# A nanobody on the helices of an HPt domain

We begin with a nanobody that has no well-defined way of sitting on its target, an HPt domain-containing protein.

Here is the nanobody: EVQLLESGGGEVQPGGSLRLSCAASGFTLSNSQMSWYRQAPGKQREWVSHINSKDITLYAESVKGRFTISRDNAKNTLYLQMSSLRAEDTAVYYCARLRWLPSGFEYVWGQGTLVTVKP

And here is the target: MSDGEAFDLPENASEYVDVETFEQILEMDDGDPEREFSRGLVIGFFEQAESTFDEMDGSIHKKDLAQLSSLGHFLKGSSATLGLFRVRDTCEKIQHLGALKDESGNLDIKEEEALRKITKLLPKMKQDYKAAEDWLKVFFEVEDEENDEPDDPKPLRAEPKAT

Every structure and every change in binding we discuss is computed, with nothing measured at the bench. Each candidate is made by mutating the best binder so far, which I call the template.

## The CDR3 loop and its surroundings

Provided Gln33Glu, Leu101Thr and Pro102Ala are present, the binder's hold on the target is predicted to loosen. Binder position 33, in CDR1, gains a negative charge, while CDR3 gives up a hydrophobic leucine and a rigid proline. Neither design can be placed reliably, so we have no contacts to explain the loss. We keep the starting design.

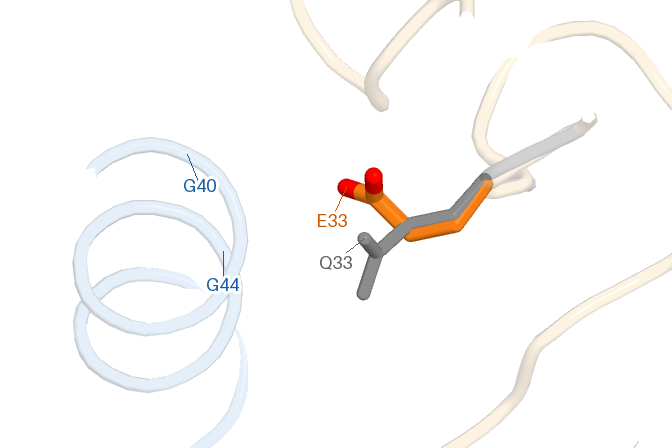
Gln33Glu near target Gly40 and Gly44, with the old binder laid onto the new pose, the old side chain gray, the new one orange and target residues blue. Here and below, any dashes link polar atoms that lie close in one sampled model; the text follows the consensus of the predictions, so the two can differ.

Against the target, the candidate with Leu58Phe, Phe105Tyr and Tyr107Leu is predicted to perform far better than the template. Now we have a definite pose. In the binder's CDR2, Phe58 rests against target Ile43. In CDR3, Tyr105 meets target Met28 and Leu41, and Leu107 meets target Phe37. These partners are all hydrophobic residues on helices, and covering them plausibly anchors the binder, although we cannot credit any one mutation. This becomes our template.

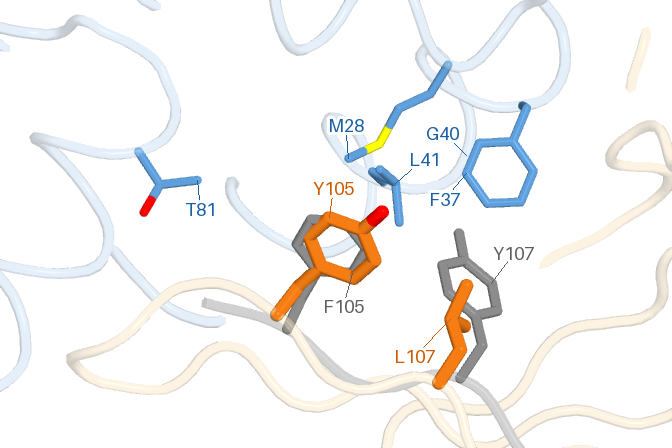
Phe105Tyr and Tyr107Leu, with target Met28, Phe37, Leu41 and Thr81.

Take Ser53Ala, Leu101Arg and Tyr105Leu together, and the prediction classes the mutant as strongly affinity-reducing. In the template, binder Ser53 hydrogen-bonds to target Glu47 through both backbone and side chain, and alanine lacks the hydroxyl. Binder Leu101 grazes target Phe74, Gly77 and Ser78, an uncharged patch that may suit arginine poorly. Position 105 loses the ring that lies against target Met28 and Leu41. Any of these could explain why the pose becomes uncertain, and the template stays.

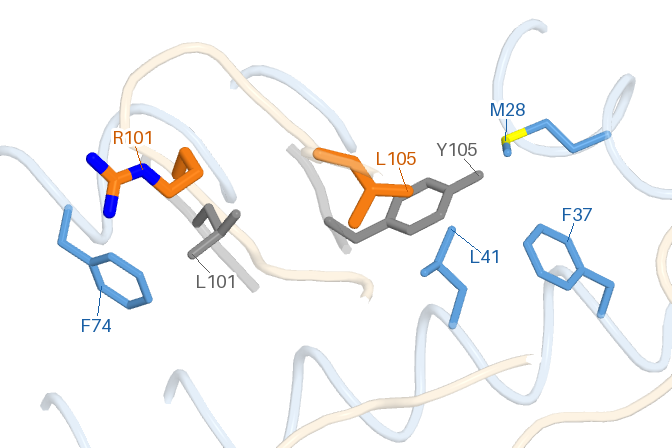
Tyr105Leu and Leu101Arg, with target Met28, Phe37, Leu41 and Phe74.

## CDR2 and the target's Glu47

The Ser53Thr candidate is a keeper, predicted to bind the target better. Threonine preserves serine's backbone and side-chain hydrogen bonds to target Glu47, and it also packs against that glutamate. Its extra methyl group probably makes the fit snugger without sacrificing the hydroxyl. This mutation comes alone, so it earns the credit, and we carry it forward.

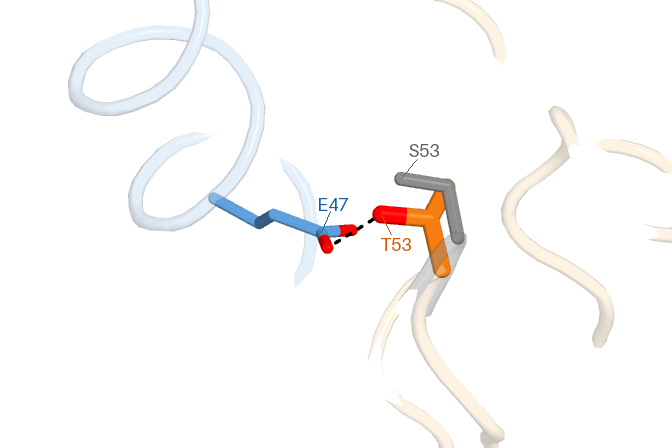
Ser53Thr beside target Glu47.

Carrying Asn52Asp, Thr53Ser and Thr57Val, the binder is expected to bind far worse than the template, and its placement becomes unreliable. Binder Asn52 lies against target Glu47, so an aspartate there would bring like charges together. That is my main suspect. But we also undo the helpful threonine at 53 and alter binder Thr57, which has no lasting target contact, so the blame is uncertain. We keep the template.

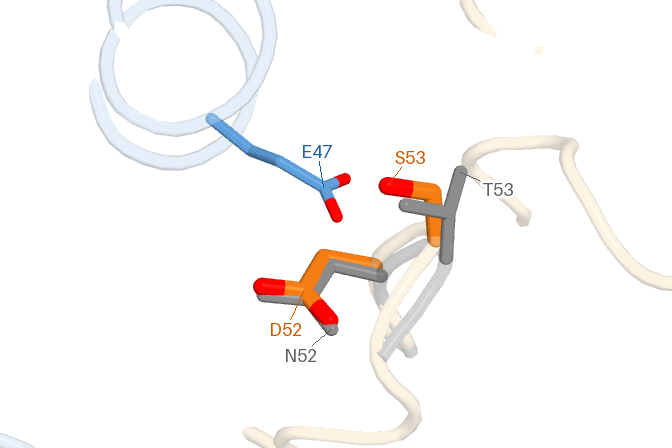
Thr53Ser and Asn52Asp beside target Glu47, with the variant laid onto the earlier design's pose.

## CDR3 and the helix bearing the target's His73

Put simply, Ser32Asn, Asp55Gly and Pro102Ser make this binder stick more tightly in the prediction. Binder positions 32 and 55 have no persistent target contact before or after. At 102, proline presses on target His73 and Phe74, whereas serine only brushes those residues, along with Gly77 and Ser78. Lighter contact hardly explains a gain; perhaps the loops settle more comfortably. All three mutations enter the template.

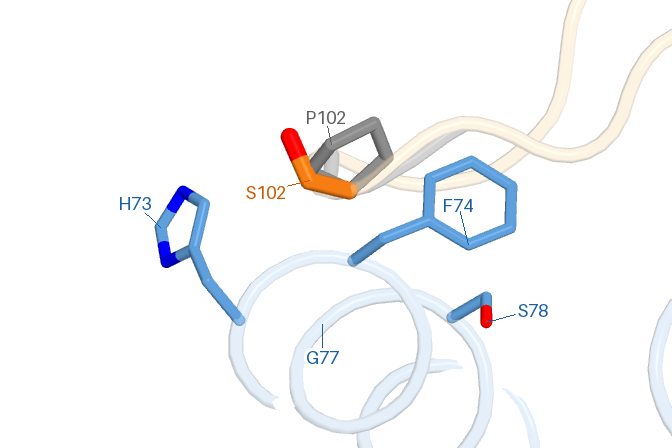
Pro102Ser, with target His73, Phe74, Gly77 and Ser78.

With Phe58Ile, Ser102Pro and Tyr105Phe in place, the modelled hold loosens sharply. Yet the local packing survives. Binder Ile58 still meets target Ile43, Pro102 settles against target Phe74, and Phe105 reaches target Met28 as well as the Leu41 that tyrosine touches. Elsewhere, the backbone of binder Lys54 loses its hydrogen bond to target Glu47. That loss may matter, as may the smaller side chain at 58 or the missing hydroxyl at 105. We leave this candidate behind.

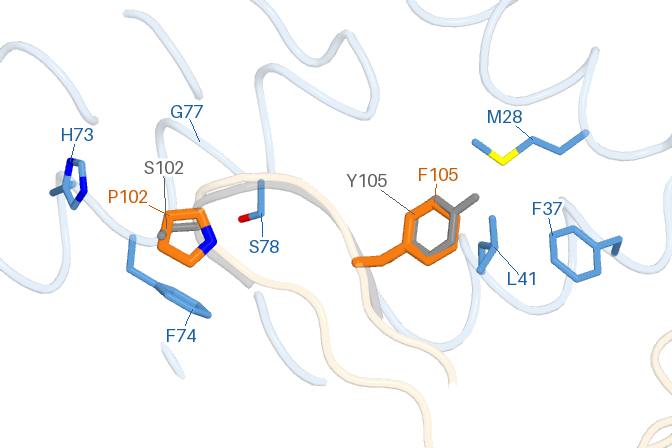
Ser102Pro and Tyr105Phe, with target Met28, Leu41, His73 and Phe74.

## CDR1, CDR2 and the helix bearing the target's Gly44

The Asn31Lys candidate performs far worse against the target than the template does, according to the prediction. Neither side chain at this CDR1 position keeps in contact with the target, but the pose shifts. Binder Gln33 trades packing against target Glu47 for a hydrogen bond to target Gln48, binder Asn52 gains a hydrogen bond to target Glu47, and binder Trp47 replaces binder Tyr37 against target Phe37. These exchanges do not clearly explain so large a loss, and the effect may be indirect. Asn31 stays.

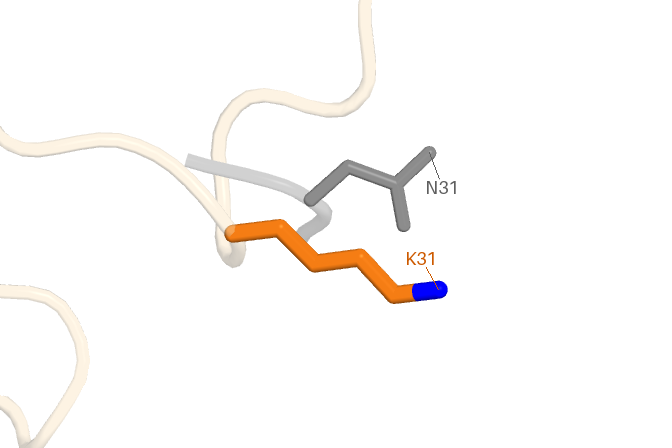
Asn31Lys, with no target residue close enough to be drawn.

For Gln33Glu on its own, the computed verdict is strongly affinity-reducing. Binder Gln33 hydrogen-bonds to the backbone of target Gly44 and lies against target Gly44 and Glu47. Glutamate has nearly the same shape, but it lacks the amide donor and brings a negative charge toward that acidic neighbor. In this template, that plausibly explains why no clear pose remains. We keep the glutamine.

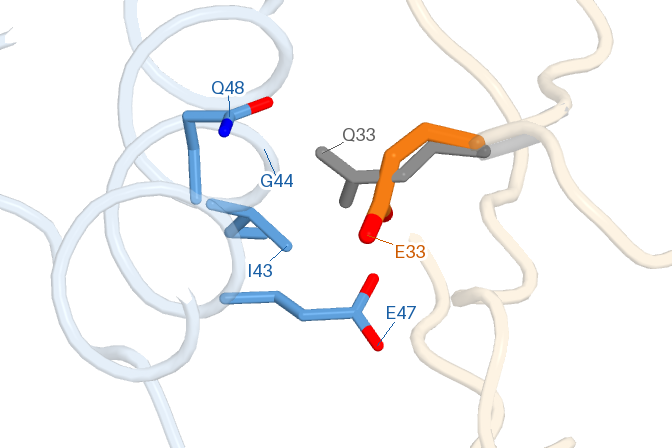
Gln33Glu near target Ile43, Gly44, Glu47 and Gln48, with the variant laid onto the earlier design's pose.

The Lys54Glu candidate is one to drop, as it is predicted to bind worse. Binder Lys54 offers a backbone hydrogen bond to target Glu47. With glutamate, the binder takes a different pose, and residue 54 lies against target Gly77. A glutamate backbone could make the same bond, so I suspect that the reversed charge is unwelcome near target Glu47.

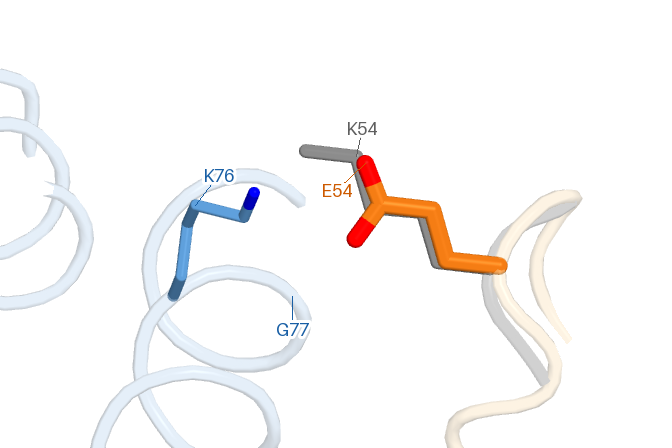
Lys54Glu near target Lys76 and Gly77, with the old binder laid onto the new pose.

Carrying Gln33Glu, Arg99Ile and Leu101Thr, the binder is predicted to bind better than the template. Position 33 gives up its hydrogen bond and now only skims target Gly40 and Gly44. In CDR3, position 99 has no stable target contact either way, and 101 stays in light touch with target Phe74, Gly77 and Ser78.

What changes is the pose. Binder Phe58 extends its packing to target Glu36 and Gly40. Binder Trp47 leaves target Arg39 and takes over from binder Tyr37 against target Phe37, while binder Glu46 moves away from the like charge of target Asp32. This seating may be why Glu33, so costly alone, is tolerated here: position 33 no longer presses on target Glu47. We cannot say which mutation drives the gain, and we carry all three forward.

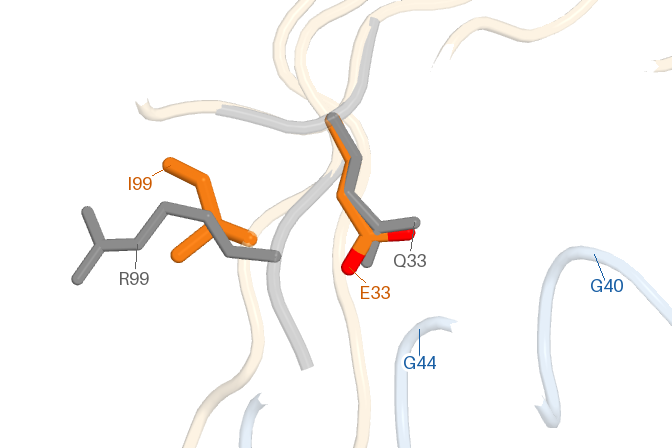
Gln33Glu and Arg99Ile, with target Gly40 and Gly44 and the old binder laid onto the new pose.

## CDR3 across the target's Leu41 and Phe74

In plain terms, Leu29Ile, Ser102Pro and Tyr105Phe are expected to make this binder stick less tightly. Binder position 29, in CDR1, has no sustained target contact in either form. Proline at 102 adds target Phe74 to serine's contact with target His73, and phenylalanine at 105 adds target Met28 to tyrosine's contacts with target Leu41 and Thr81. The added packing does not explain a loss. Pro102 and Phe105 again appear together in a losing candidate, but neither is tested alone. The template stands.

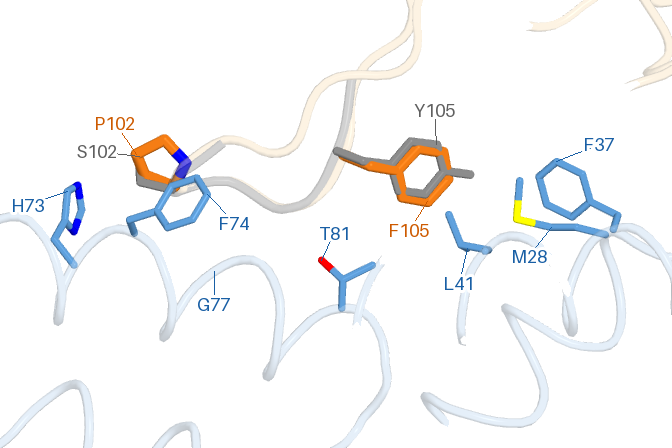
Tyr105Phe and Ser102Pro, with target Met28, Leu41, His73, Phe74 and Thr81.

Once Phe58Tyr, Thr101Phe and Ser102His are present, the predicted hold becomes far looser, and the binder has no dependable placement. Binder Phe58 lies against target Glu36, Gly40 and Ile43, where an added hydroxyl might not fit. Binder Thr101 skims target Phe74, Gly77 and Ser78, and Ser102 rests on target His73, so rings at both positions could crowd that helix. We take none of these forward.

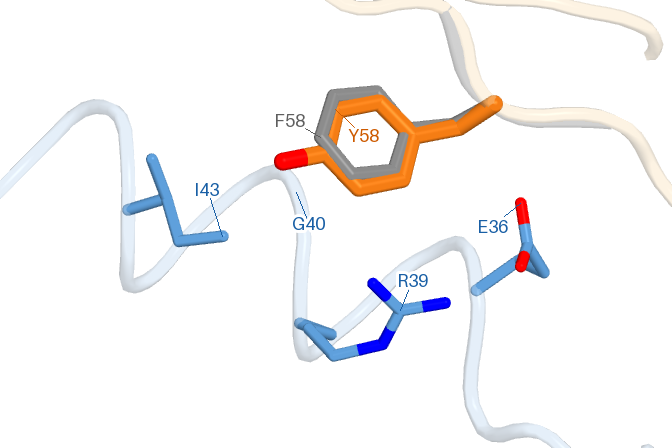
Phe58Tyr near target Glu36, Arg39, Gly40 and Ile43, with the variant laid onto the earlier design's pose.

Against the target, the Trp100Tyr candidate is computed to perform far worse than the template. Consider how far binder Trp100 reaches: target Leu41, Gly44, Phe45 and Gln48 on one side, and target Phe74 and Ser78 on the other. Tyrosine is aromatic too, but its single ring probably cannot span that surface as the indole does. This mutation alone leaves the pose unresolved, so we keep tryptophan.

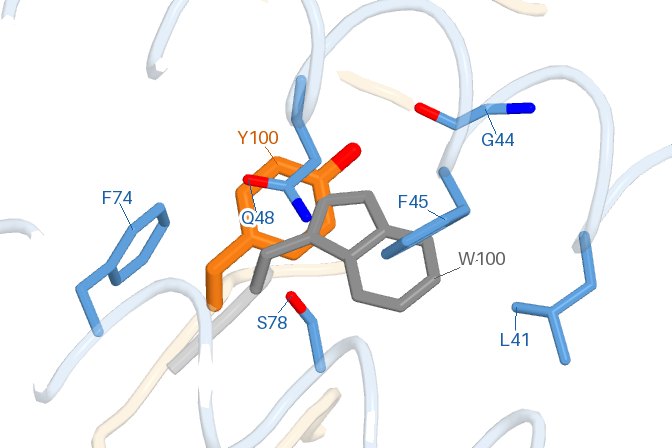
Trp100Tyr among target Leu41, Gly44, Phe45, Gln48, Phe74 and Ser78, with the variant laid onto the earlier design's pose.

The mutant with Glu33Gln, Thr101Tyr and Tyr105Leu falls, by prediction, into the strongly affinity-reducing class. It sits in a different pose. Binder residue 33 moves from target Gly40 and Gly44 to brush target Met28, Asp29 and Asp30. Binder residue 101 loses its light contacts, and 105 leaves target Leu41 and Thr81 for target Glu36 and Phe37. Added bulk at 101 or the missing ring at 105 may dislodge CDR3, though we cannot separate the mutations. The template is unchanged.

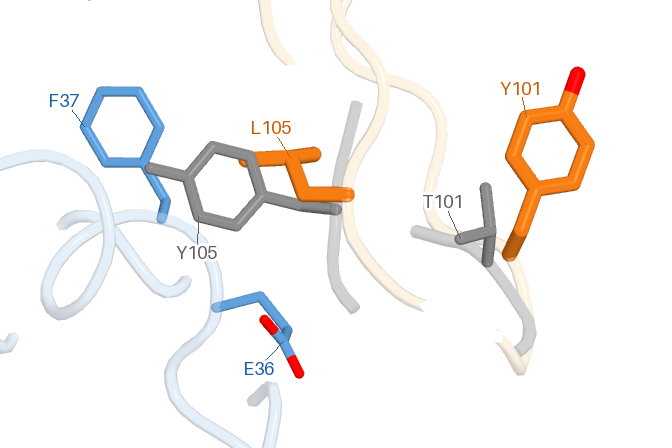
Tyr105Leu and Thr101Tyr, with target Glu36 and Phe37 and the old binder laid onto the new pose.

The candidate with Thr53Lys, Thr101Ala and Ser102Gln is one we set aside, with weaker predicted binding. Binder Ala101 still grazes target Phe74, Gly77 and Ser78, and Gln102 still rests on target His73. The clearest change is at binder position 53, where threonine's hydrogen bond to target Glu47 gives way to a glancing contact with target Glu47 and Gln48. An opposite charge, it seems, may not replace a well-placed hydroxyl.

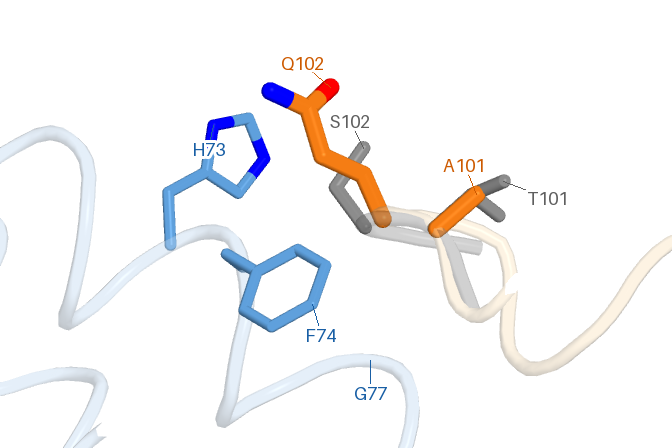
Ser102Gln and Thr101Ala, with target His73, Phe74 and Gly77.

## The interface as a whole

Our best design is the template that takes in Gln33Glu, Arg99Ile and Leu101Thr, on top of Ser32Asn, Ser53Thr, Asp55Gly, Leu58Phe, Pro102Ser, Phe105Tyr and Tyr107Leu. It is predicted to bind far better than the start, with a confidently modelled interface.

Here is its sequence: EVQLLESGGGEVQPGGSLRLSCAASGFTLSNNEMSWYRQAPGKQREWVSHINTKGITFYAESVKGRFTISRDNAKNTLYLQMSSLRAEDTAVYYCARLIWTSSGYELVWGQGTLVTVKP

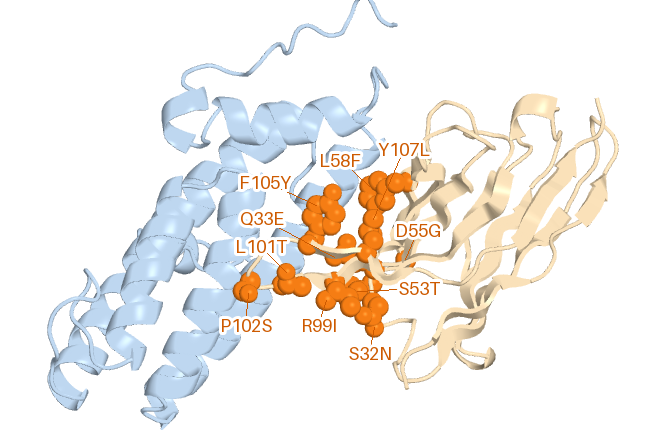
The whole final complex, with the target pale blue, the binder pale orange and side chains that differ from the start as orange spheres.

So what does this target want? The predictions favor aromatic side chains across its helices. Binder Trp100 is the clearest case, bridging from target Leu41 and Phe45 to Phe74, and even tyrosine is a poor substitute. Binder Phe58 covers target Glu36, Gly40 and Ile43, and binder Tyr105 covers target Leu41 and Thr81, though their support comes from combined mutations.

They also favor threonine at binder position 53, hydrogen-bonded to target Glu47. Around target Glu36, binder Tyr59 supplies a backbone hydrogen bond, binder Lys64 a salt bridge, and binder Trp47 packing that extends to target Phe37. We have no mutations to test those, or the remaining like-charge pairing of binder Glu61 with target Asp32.

Finally, the predictions lean toward small polar residues at binder positions 101 and 102, and away from bulk at 101, leucine at 105 and lysine at 31. They discourage acidic side chains near target Glu47, at binder positions 52 and 54, and accept glutamate at 33 only alongside other mutations, in a pose that eases it away from that charge.